# Tuning a minibinder against a bacterial Zn-ribbon OB-fold protein

The target, a bacterial Zn-ribbon domain-containing OB-fold protein: MTNSSKTLKNEKNQDWILIQPGLFDFPVEEGQYPALLANRCTSCGRSFFPKRTLCPHCFEQGEMEDIALDRRGVIYVCTVVHIPSPAGIKAPYSYGYVDIPANSIRVFALFTGGDPYSFQSGQEVELVLEPIKKEQQGQQIIGYKFKPLS

The 83-residue starting binder: GLEEALEELERLAEENEEFKIPAKEIIEELSSADNPREKAAFLADNYPDARLQYLFFGSEEAAERLEKIYAKLFAELNKEENQ

Folding the sequences together gives this model.
Amino acid sequence: MTNSSKTLKNEKNQDWILIQPGLFDFPVEEGQYPALLANRCTSCGRSFFPKRTLCPHCFEQGEMEDIALDRRGVIYVCTVVHIPSPAGIKAPYSYGYVDIPANSIRVFALFTGGDPYSFQSGQEVELVLEPIKKEQQGQQIIGYKFKPLS
Amino acid sequence: GLEEALEELERLAEENEEFKIPAKEIIEELSSADNPREKAAFLADNYPDARLQYLFFGSEEAAERLEKIYAKLFAELNKEENQ
Repeated sequence: MTNSSKTLKNEKNQDWILIQPGLFDFPVEEGQYPALLANRCTSCGRSFFPKRTLCPHCFEQGEMEDIALDRRGVIYVCTVVHIPSPAGIKAPYSYGYVDIPANSIRVFALFTGGDPYSFQSGQEVELVLEPIKKEQQGQQIIGYKFKPLS
Repeated sequence: GLEEALEELERLAEENEEFKIPAKEIIEELSSADNPREKAAFLADNYPDARLQYLFFGSEEAAERLEKIYAKLFAELNKEENQ
């Protein structure tokens, strides 16, 4: 059976894999910021992340337009998990949801860049890309997180 | 069919209780709604977040199972909508 995971290799890091291709823009040039990749239904104007192939509200096919989400957000809700995840994320860790006001959307997020107990609703945060877990062969799997706004 | 895919989802959720797969909520919602579009909209709203949580917290195998199950669910609902 062919492994459906795609291995991404580049000149900077041959030991890592994106958690999902097309989920976020991974900048390869200095001065560029990462971005979550979403889309918007041109009929109803709703934005979706992760991308939808079909608008769940319009079905009769408003065209889905690709957009990049703003990197700044505000924590909507967060919680601390006290046991390690099956993927090996060490406890304690914090996750929840982040509002991105520029795009009127709410996204799932892991939090980083501070004590897991220090995050709170209303806190300003910014997008970062970090290792989330490792594969069996030791390759790092890169995902997105949010950290306190600098 | 649809019933089989829902049973697979329930088993996956039971095997992975630490993840937020609302299998019972999904089963209830799909059972109570009469409109295939409402069912499909609920799944389309639910699936990407469930998949992200499985990718972040779970194994690649669990995420692949989830993806296959949802593909079956969407396929079965598409058949109903086109009838």

The target's site combined strand residues, including Y93, Y95, Y97, F108, L110 and K133, with loop residues such as I19, Q20, L23, P50 and R52. The starting binder met it with its third helix.

All structures and binding outcomes here were computed, not measured. Each variant was compared with the template, the best design up to that point.

## E64L

The binder's E64, in helix 4, had no lasting contact with the target. With leucine there, the variant was expected to bind about as well as the template. L64 found no partner either, although the binder settled into a different position. The swap was not kept.

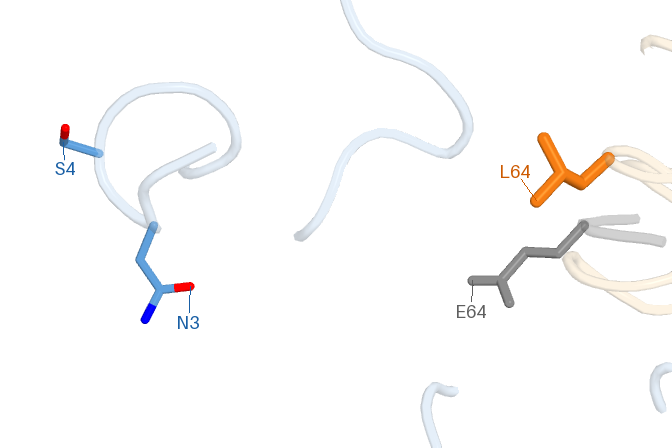
E64L with target N3 and S4, showing the old side chain in gray, the new one in orange and target residues in blue. Throughout, dashed lines are the polar contacts of just the one model drawn; only those that persist from model to model count as bonds in the text.

## F56V and S59D

In binder helix 3, F56 lay against the target's I19, F108, L110, I132 and Y144, while S59, in the following loop, was free. This variant was expected to be a stronger binder and became the template.

V56 retained target F108, L110 and I132, and its backbone hydrogen-bonded to K133. D59 just brushed target A87. A compact side chain may have let the helix seat better, but neither swap was tested alone.

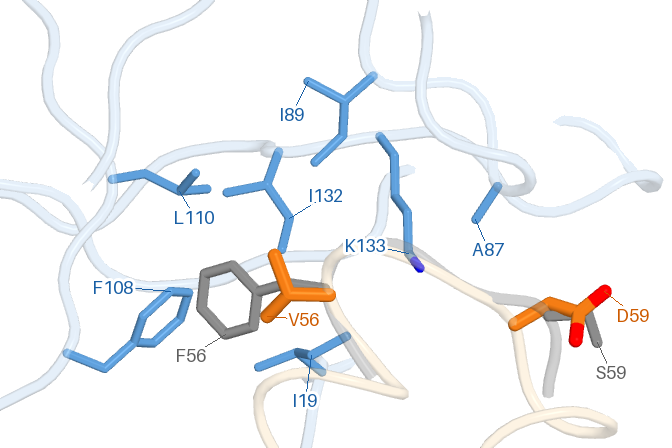
F56V and S59D with target A87, F108, L110, I132 and K133.

## I21L

I21, in binder helix 2, made no consistent target contact. Leucine gave an expected weaker binder. It reached the target's T79, Y95 and Y97, but binder L55 lost target I19 and Q20, suggesting that the new packing came at helix 3's expense.

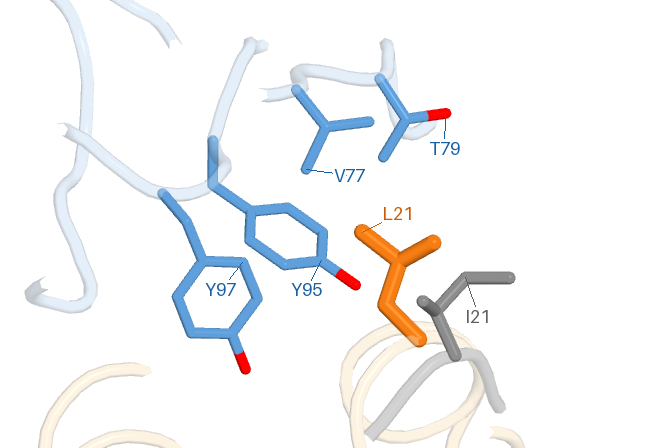
I21L with target T79, Y95 and Y97, the old binder overlaid on the new pose.

## E18H

Also in helix 2, binder E18 skimmed the target's S85, P86, Y93 and Y95. Histidine left predicted binding essentially unchanged. It rested on target V81 and hydrogen-bonded to Y93, with no evident net benefit, so glutamate stayed.

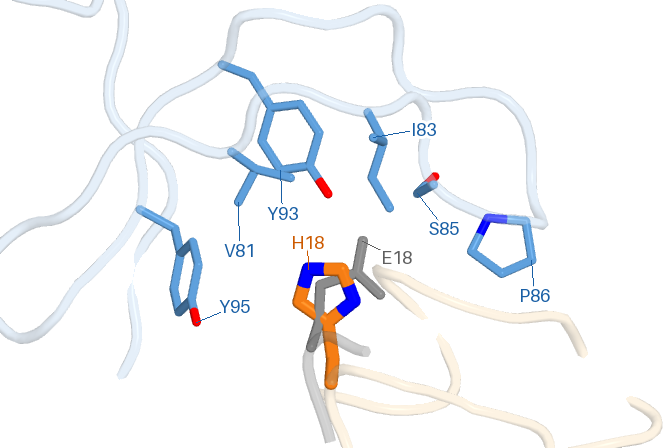
E18H with target V81, S85, P86, Y93 and Y95.

## L55F

The binder's L55, in helix 3, touched target I19 and Q20 and made a backbone hydrogen bond to K133. The phenylalanine variant was expected to be a weaker binder.

F55 kept all but Q20. Nearby, binder L52 lost target L23, and binder V56 lost target I132. The rigid ring probably disturbed its neighbors' fit.

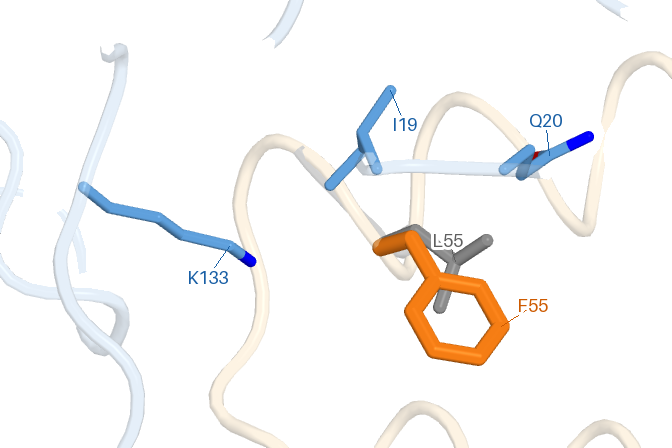
L55F with target I19, Q20 and K133.

## E18S and L55G

This variant shortened the binder's E18, which lightly touched the target, and L55, which covered target I19 and Q20. A weaker binder was expected.

S18 made no regular contact, and G55 retained only the backbone bond to target K133. Lost hydrophobic packing and glycine's poor helix-forming tendency are plausible causes, though serine may have contributed.

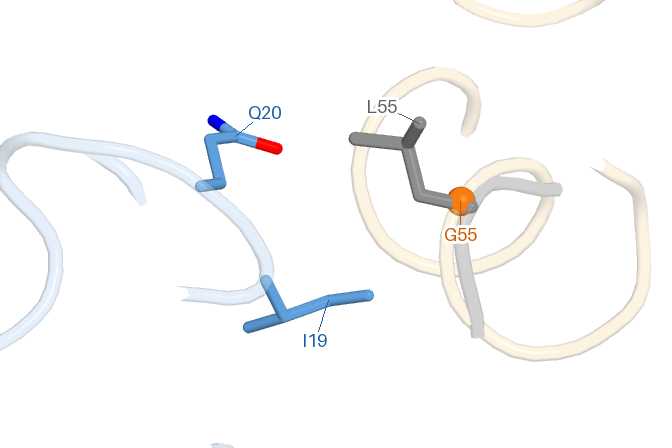
L55G with target I19 and Q20.

## D45T and P48Y

Earlier in helix 3, binder D45 formed a salt bridge and a backbone hydrogen bond with target R52 and touched P56. Binder P48 sat against target P50 and R52. Swapping both made little difference to expected binding, and the template stood.

T45 kept only the backbone bond, and Y48 touched only target R52. New contacts from binder E17 to target V81 and H82 may have offset the losses.

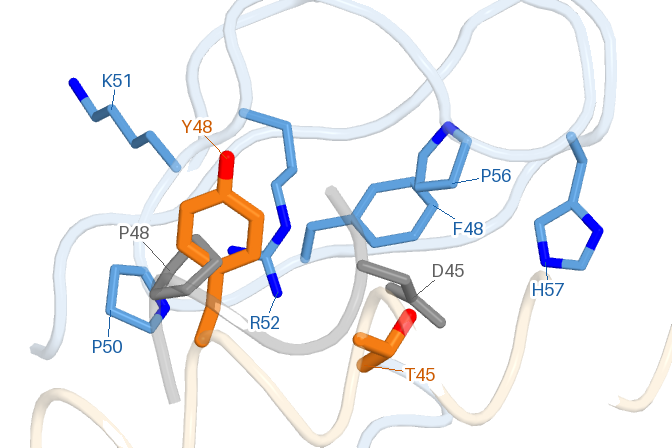
D45T and P48Y with target P50, R52 and P56.

## D49N

The binder's D49, in helix 3, also formed a salt bridge with target R52. Its neutral counterpart, asparagine, was expected to be a comparable binder and was not adopted.

N49 hydrogen-bonded to the backbone of target R106 and F108 and lay against V107 and F108. Binder D45 lost its bonds to target R52, so one set of polar interactions apparently replaced another.

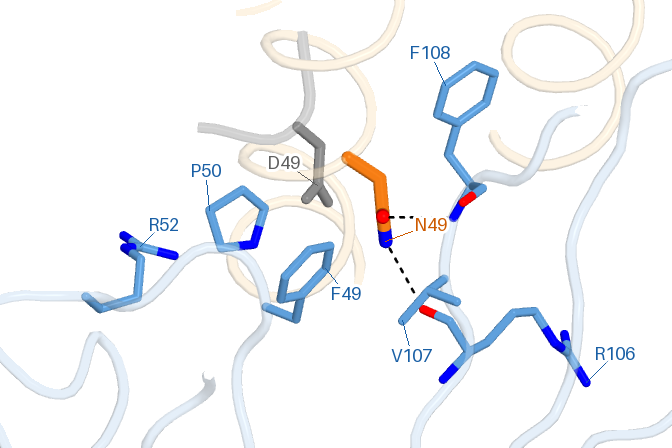
D49N with target R52, R106, V107 and F108.

## V56L

Binder V56 nestled among target F108, L110 and I132, its backbone bonded to K133. Lengthening it to leucine produced an expected weaker binder.

L56 touched only target F108 and Y144, and the backbone bonds from binder positions 55 and 56 to target K133 both disappeared. Leucine's shape seemed to keep this end of the helix from settling.

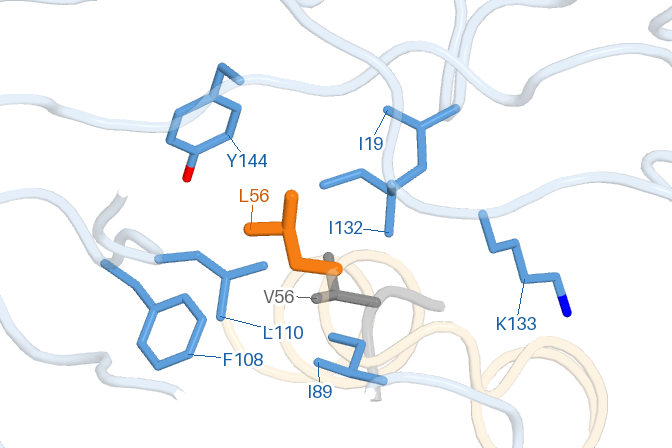
V56L with target F108, L110, I132, K133 and Y144.

## L52I

Midway along helix 3, binder L52 contacted target L23, F108 and Y144. Its isomer, isoleucine, was expected to make a weaker binder.

I52 kept those partners and added target F49 and P50. However, binder D45 lost target P56 and its salt bridge to R52, while binder A41 left target F59. Branching next to the backbone may have nudged the helix out of place.

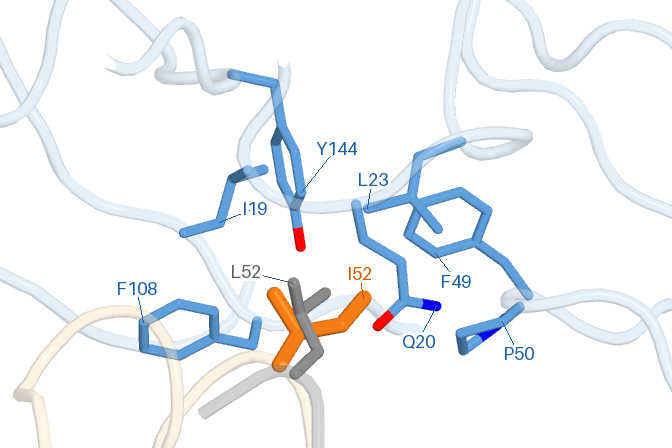
L52I with target L23, F49, P50, F108 and Y144.

## L52W and L55T

Both binder leucines changed here: L52, against target L23, F108 and Y144, and L55, against I19 and Q20. The prediction was again for a weaker binder.

W52 spread onto target I19, Q20 and P50 and hydrogen-bonded to Y144, while T55 held only target I19. The binder moved, with the same losses at its A41 and D45 as in L52I. Tryptophan's bulk may have displaced it, but threonine's share is unknown.

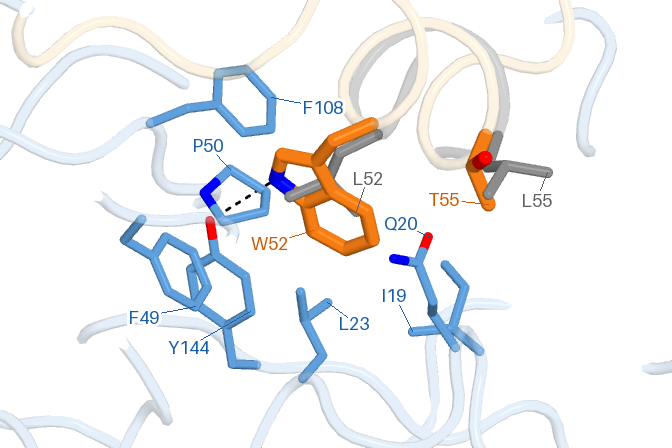
L52W and L55T with target I19, Q20, L23, P50, F108 and Y144.

## R51K

Binder R51, in helix 3, hydrogen-bonded to target Q20. Lysine preserved the charge, yet the variant was expected to be a weaker binder. K51 only grazed that glutamine, suggesting that arginine's reach and hydrogen-bonding group mattered more than charge alone.

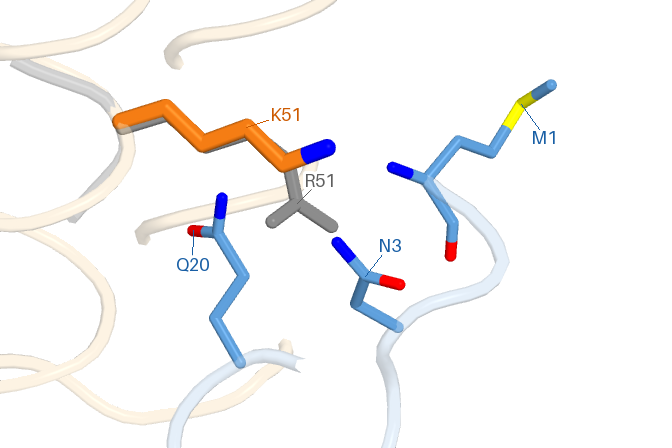
R51K with target M1, N3 and Q20.

## D49I

This swap replaced binder D49, the salt-bridge partner of target R52, with a hydrophobic residue. The variant was expected to be a much stronger binder and became the new template.

I49 only lightly touched target F49, P50, R52 and Y97, while binder E18 gained a contact with target V81 and a hydrogen bond to Y95. Since asparagine had made little difference, removing the charge was probably not enough. A nonpolar side chain may suit these largely hydrophobic surroundings, where polar groups pay to shed water, though such light contacts do not fully explain the gain.

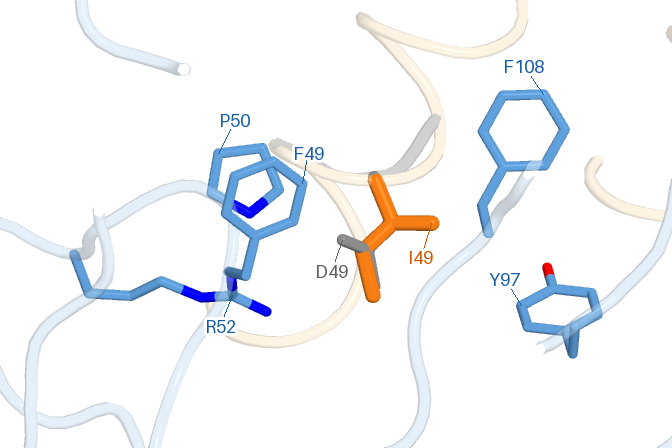
D49I with target F49, P50, R52, Y97 and F108.

## N16S and V56A

The binder's loop residue N16 hydrogen-bonded to target S85. Binder V56 now touched target I19, F108, L110 and I132, with its backbone bonded to K133. Shrinking both gave an expected much weaker binder.

S16 lost its bond, A56 reached only target F108, and binder L52 came away from target L23 and F108. Alanine probably underfilled the hydrophobic patch, but the serine could also have been costly.

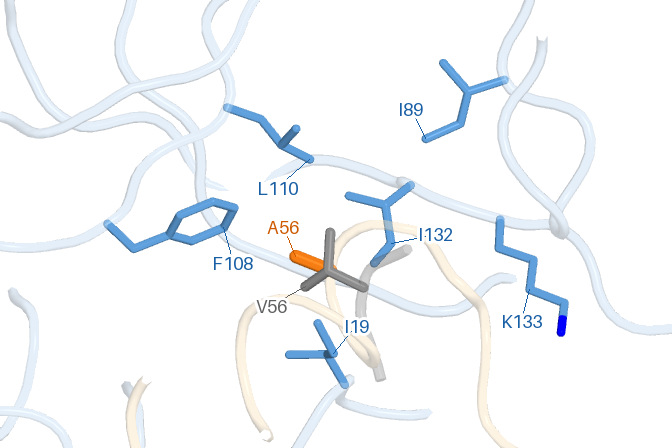
V56A with target I19, F108, L110, I132 and K133.

## E17P

Binder E17, early in helix 2, had no persistent partner on the target. With proline, the design was expected to be a weaker binder. P17 made no contact either, but neighboring E18 lost its hydrogen bond to target Y95, perhaps because proline constrained the local backbone.

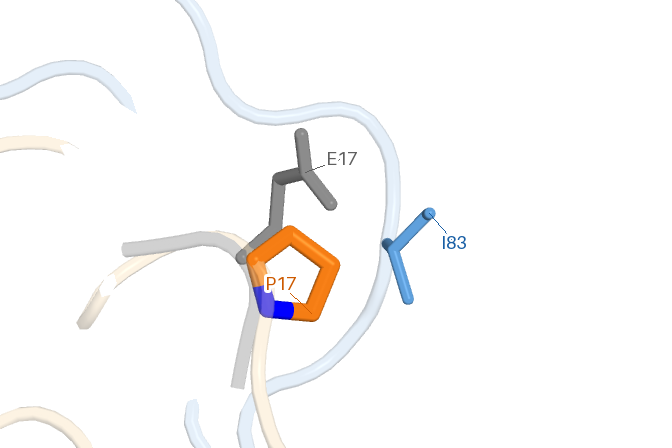
E17P with target I83.

## I21L and Q53A

Binder I21 now brushed target Y95, while Q53, in helix 3, hydrogen-bonded to target Y97 and leaned on F108. The double swap was expected to yield a far weaker binder.

L21 pressed against target V77, C78, T79, Y95 and Y97, but binder E18 lost target V81 and Y95. A53 kept only target F108. I21L alone had been unfavorable on the earlier template, and losing glutamine's hydrogen bond may have compounded that.

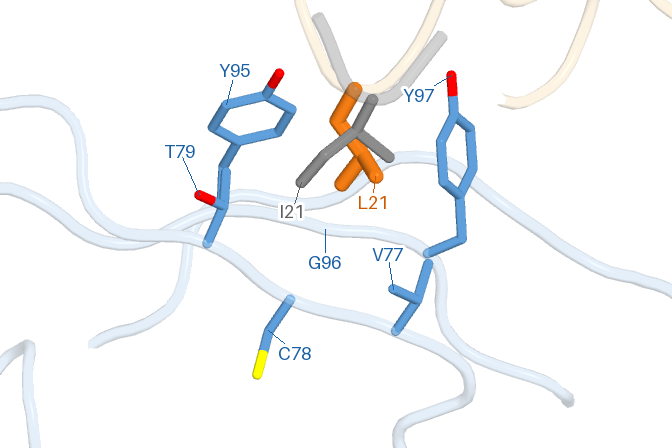
I21L with target V77, C78, T79, Y95 and Y97, the old binder overlaid on the new pose.

## I49S and F57K

Binder I49 sat lightly against target F49, P50, R52 and Y97. Binder F57, in helix 3, lay among target Y93, Y95 and F108, with a backbone bond to S85. A much weaker binder was expected from this pair.

No reliable binding arrangement emerged, so new contacts could not be assigned. Putting a charge into an aromatic cluster and removing the isoleucine were both plausible penalties.

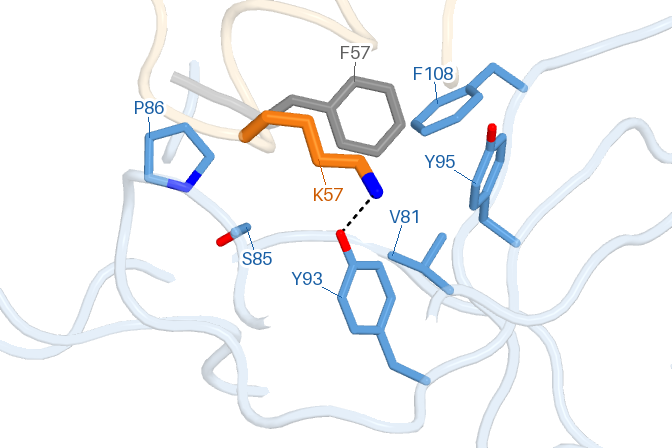
F57K with target S85, Y93, Y95 and F108.

## E18S and Q53V

Binder E18 touched target V81 and hydrogen-bonded to Y95, while binder Q53 touched target F108 and hydrogen-bonded to Y97. This variant was expected to be a far weaker binder.

The binder changed position, with S18 making just a backbone bond to target Y95 and V53 retaining only F108. The shorter side chains probably could not reach the tyrosines as before, though their effects were not separated.

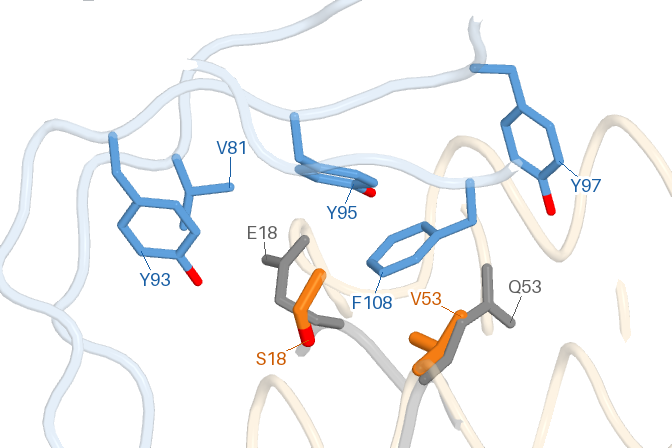
E18S and Q53V with target V81, Y95, Y97 and F108.

## E18H with I49 in place

Histidine again replaced binder E18, which now contacted target V81 and hydrogen-bonded to Y95. This time the variant was expected to be a weaker binder.

H18 touched both residues but hydrogen-bonded to target Y93 instead. The same swap had been neutral before glutamate acquired its bond to Y95, suggesting that its cost depended on the template.

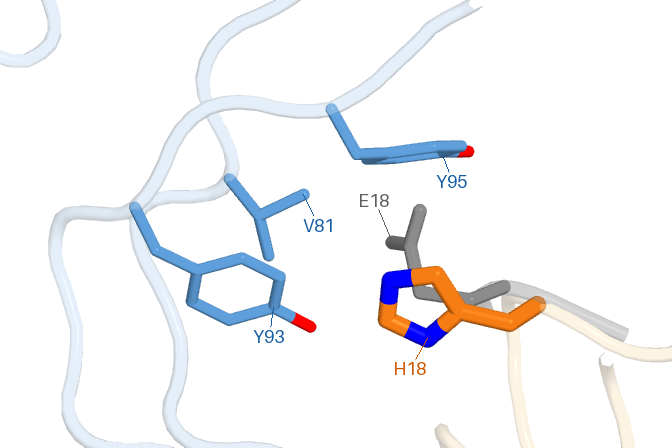
E18H with target V81, Y93 and Y95.

## The best design

The best design carried D49I, F56V and S59D: GLEEALEELERLAEENEEFKIPAKEIIEELSSADNPREKAAFLADNYPIARLQYLVFGDEEAAERLEKIYAKLFAELNKEENQ

It was expected to be a much stronger binder than the starting design, and its interface was predicted with confidence.

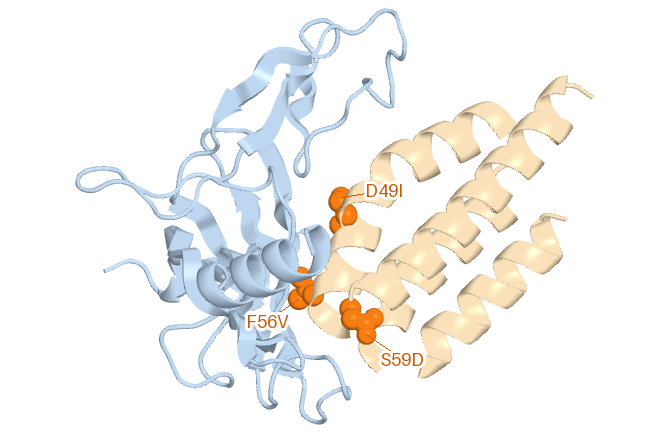
The final complex, with the target in pale blue, the binder in pale orange and side chains that differ from the start as orange spheres.

## What this target wants

The predictions favor a closely fitted hydrophobic face on binder helix 3. That means isoleucine at 49, leucine at 52 against target L23, F108 and Y144, and leucine at 55 against target I19 and Q20. Valine at 56 suits target F108, L110 and I132, with the nearby binder backbone bonding to target K133. Phenylalanine at 57 fits the target's aromatic cluster, although it was only changed alongside another residue.

Around this core, the predictions favor polar side chains with enough reach: binder E18 to target Y95 and binder R51 to target Q20. Binder N16 to target S85 and binder Q53 to target Y97 also look worth keeping, on evidence from double swaps. Salt bridges to target R52 appeared replaceable.

The predictions disfavor leucine at binder position 21, proline at 17, and the replacements tried for the final residues at 52, 55 and 56. Extra contacts repeatedly failed to improve expected binding when established ones were lost elsewhere.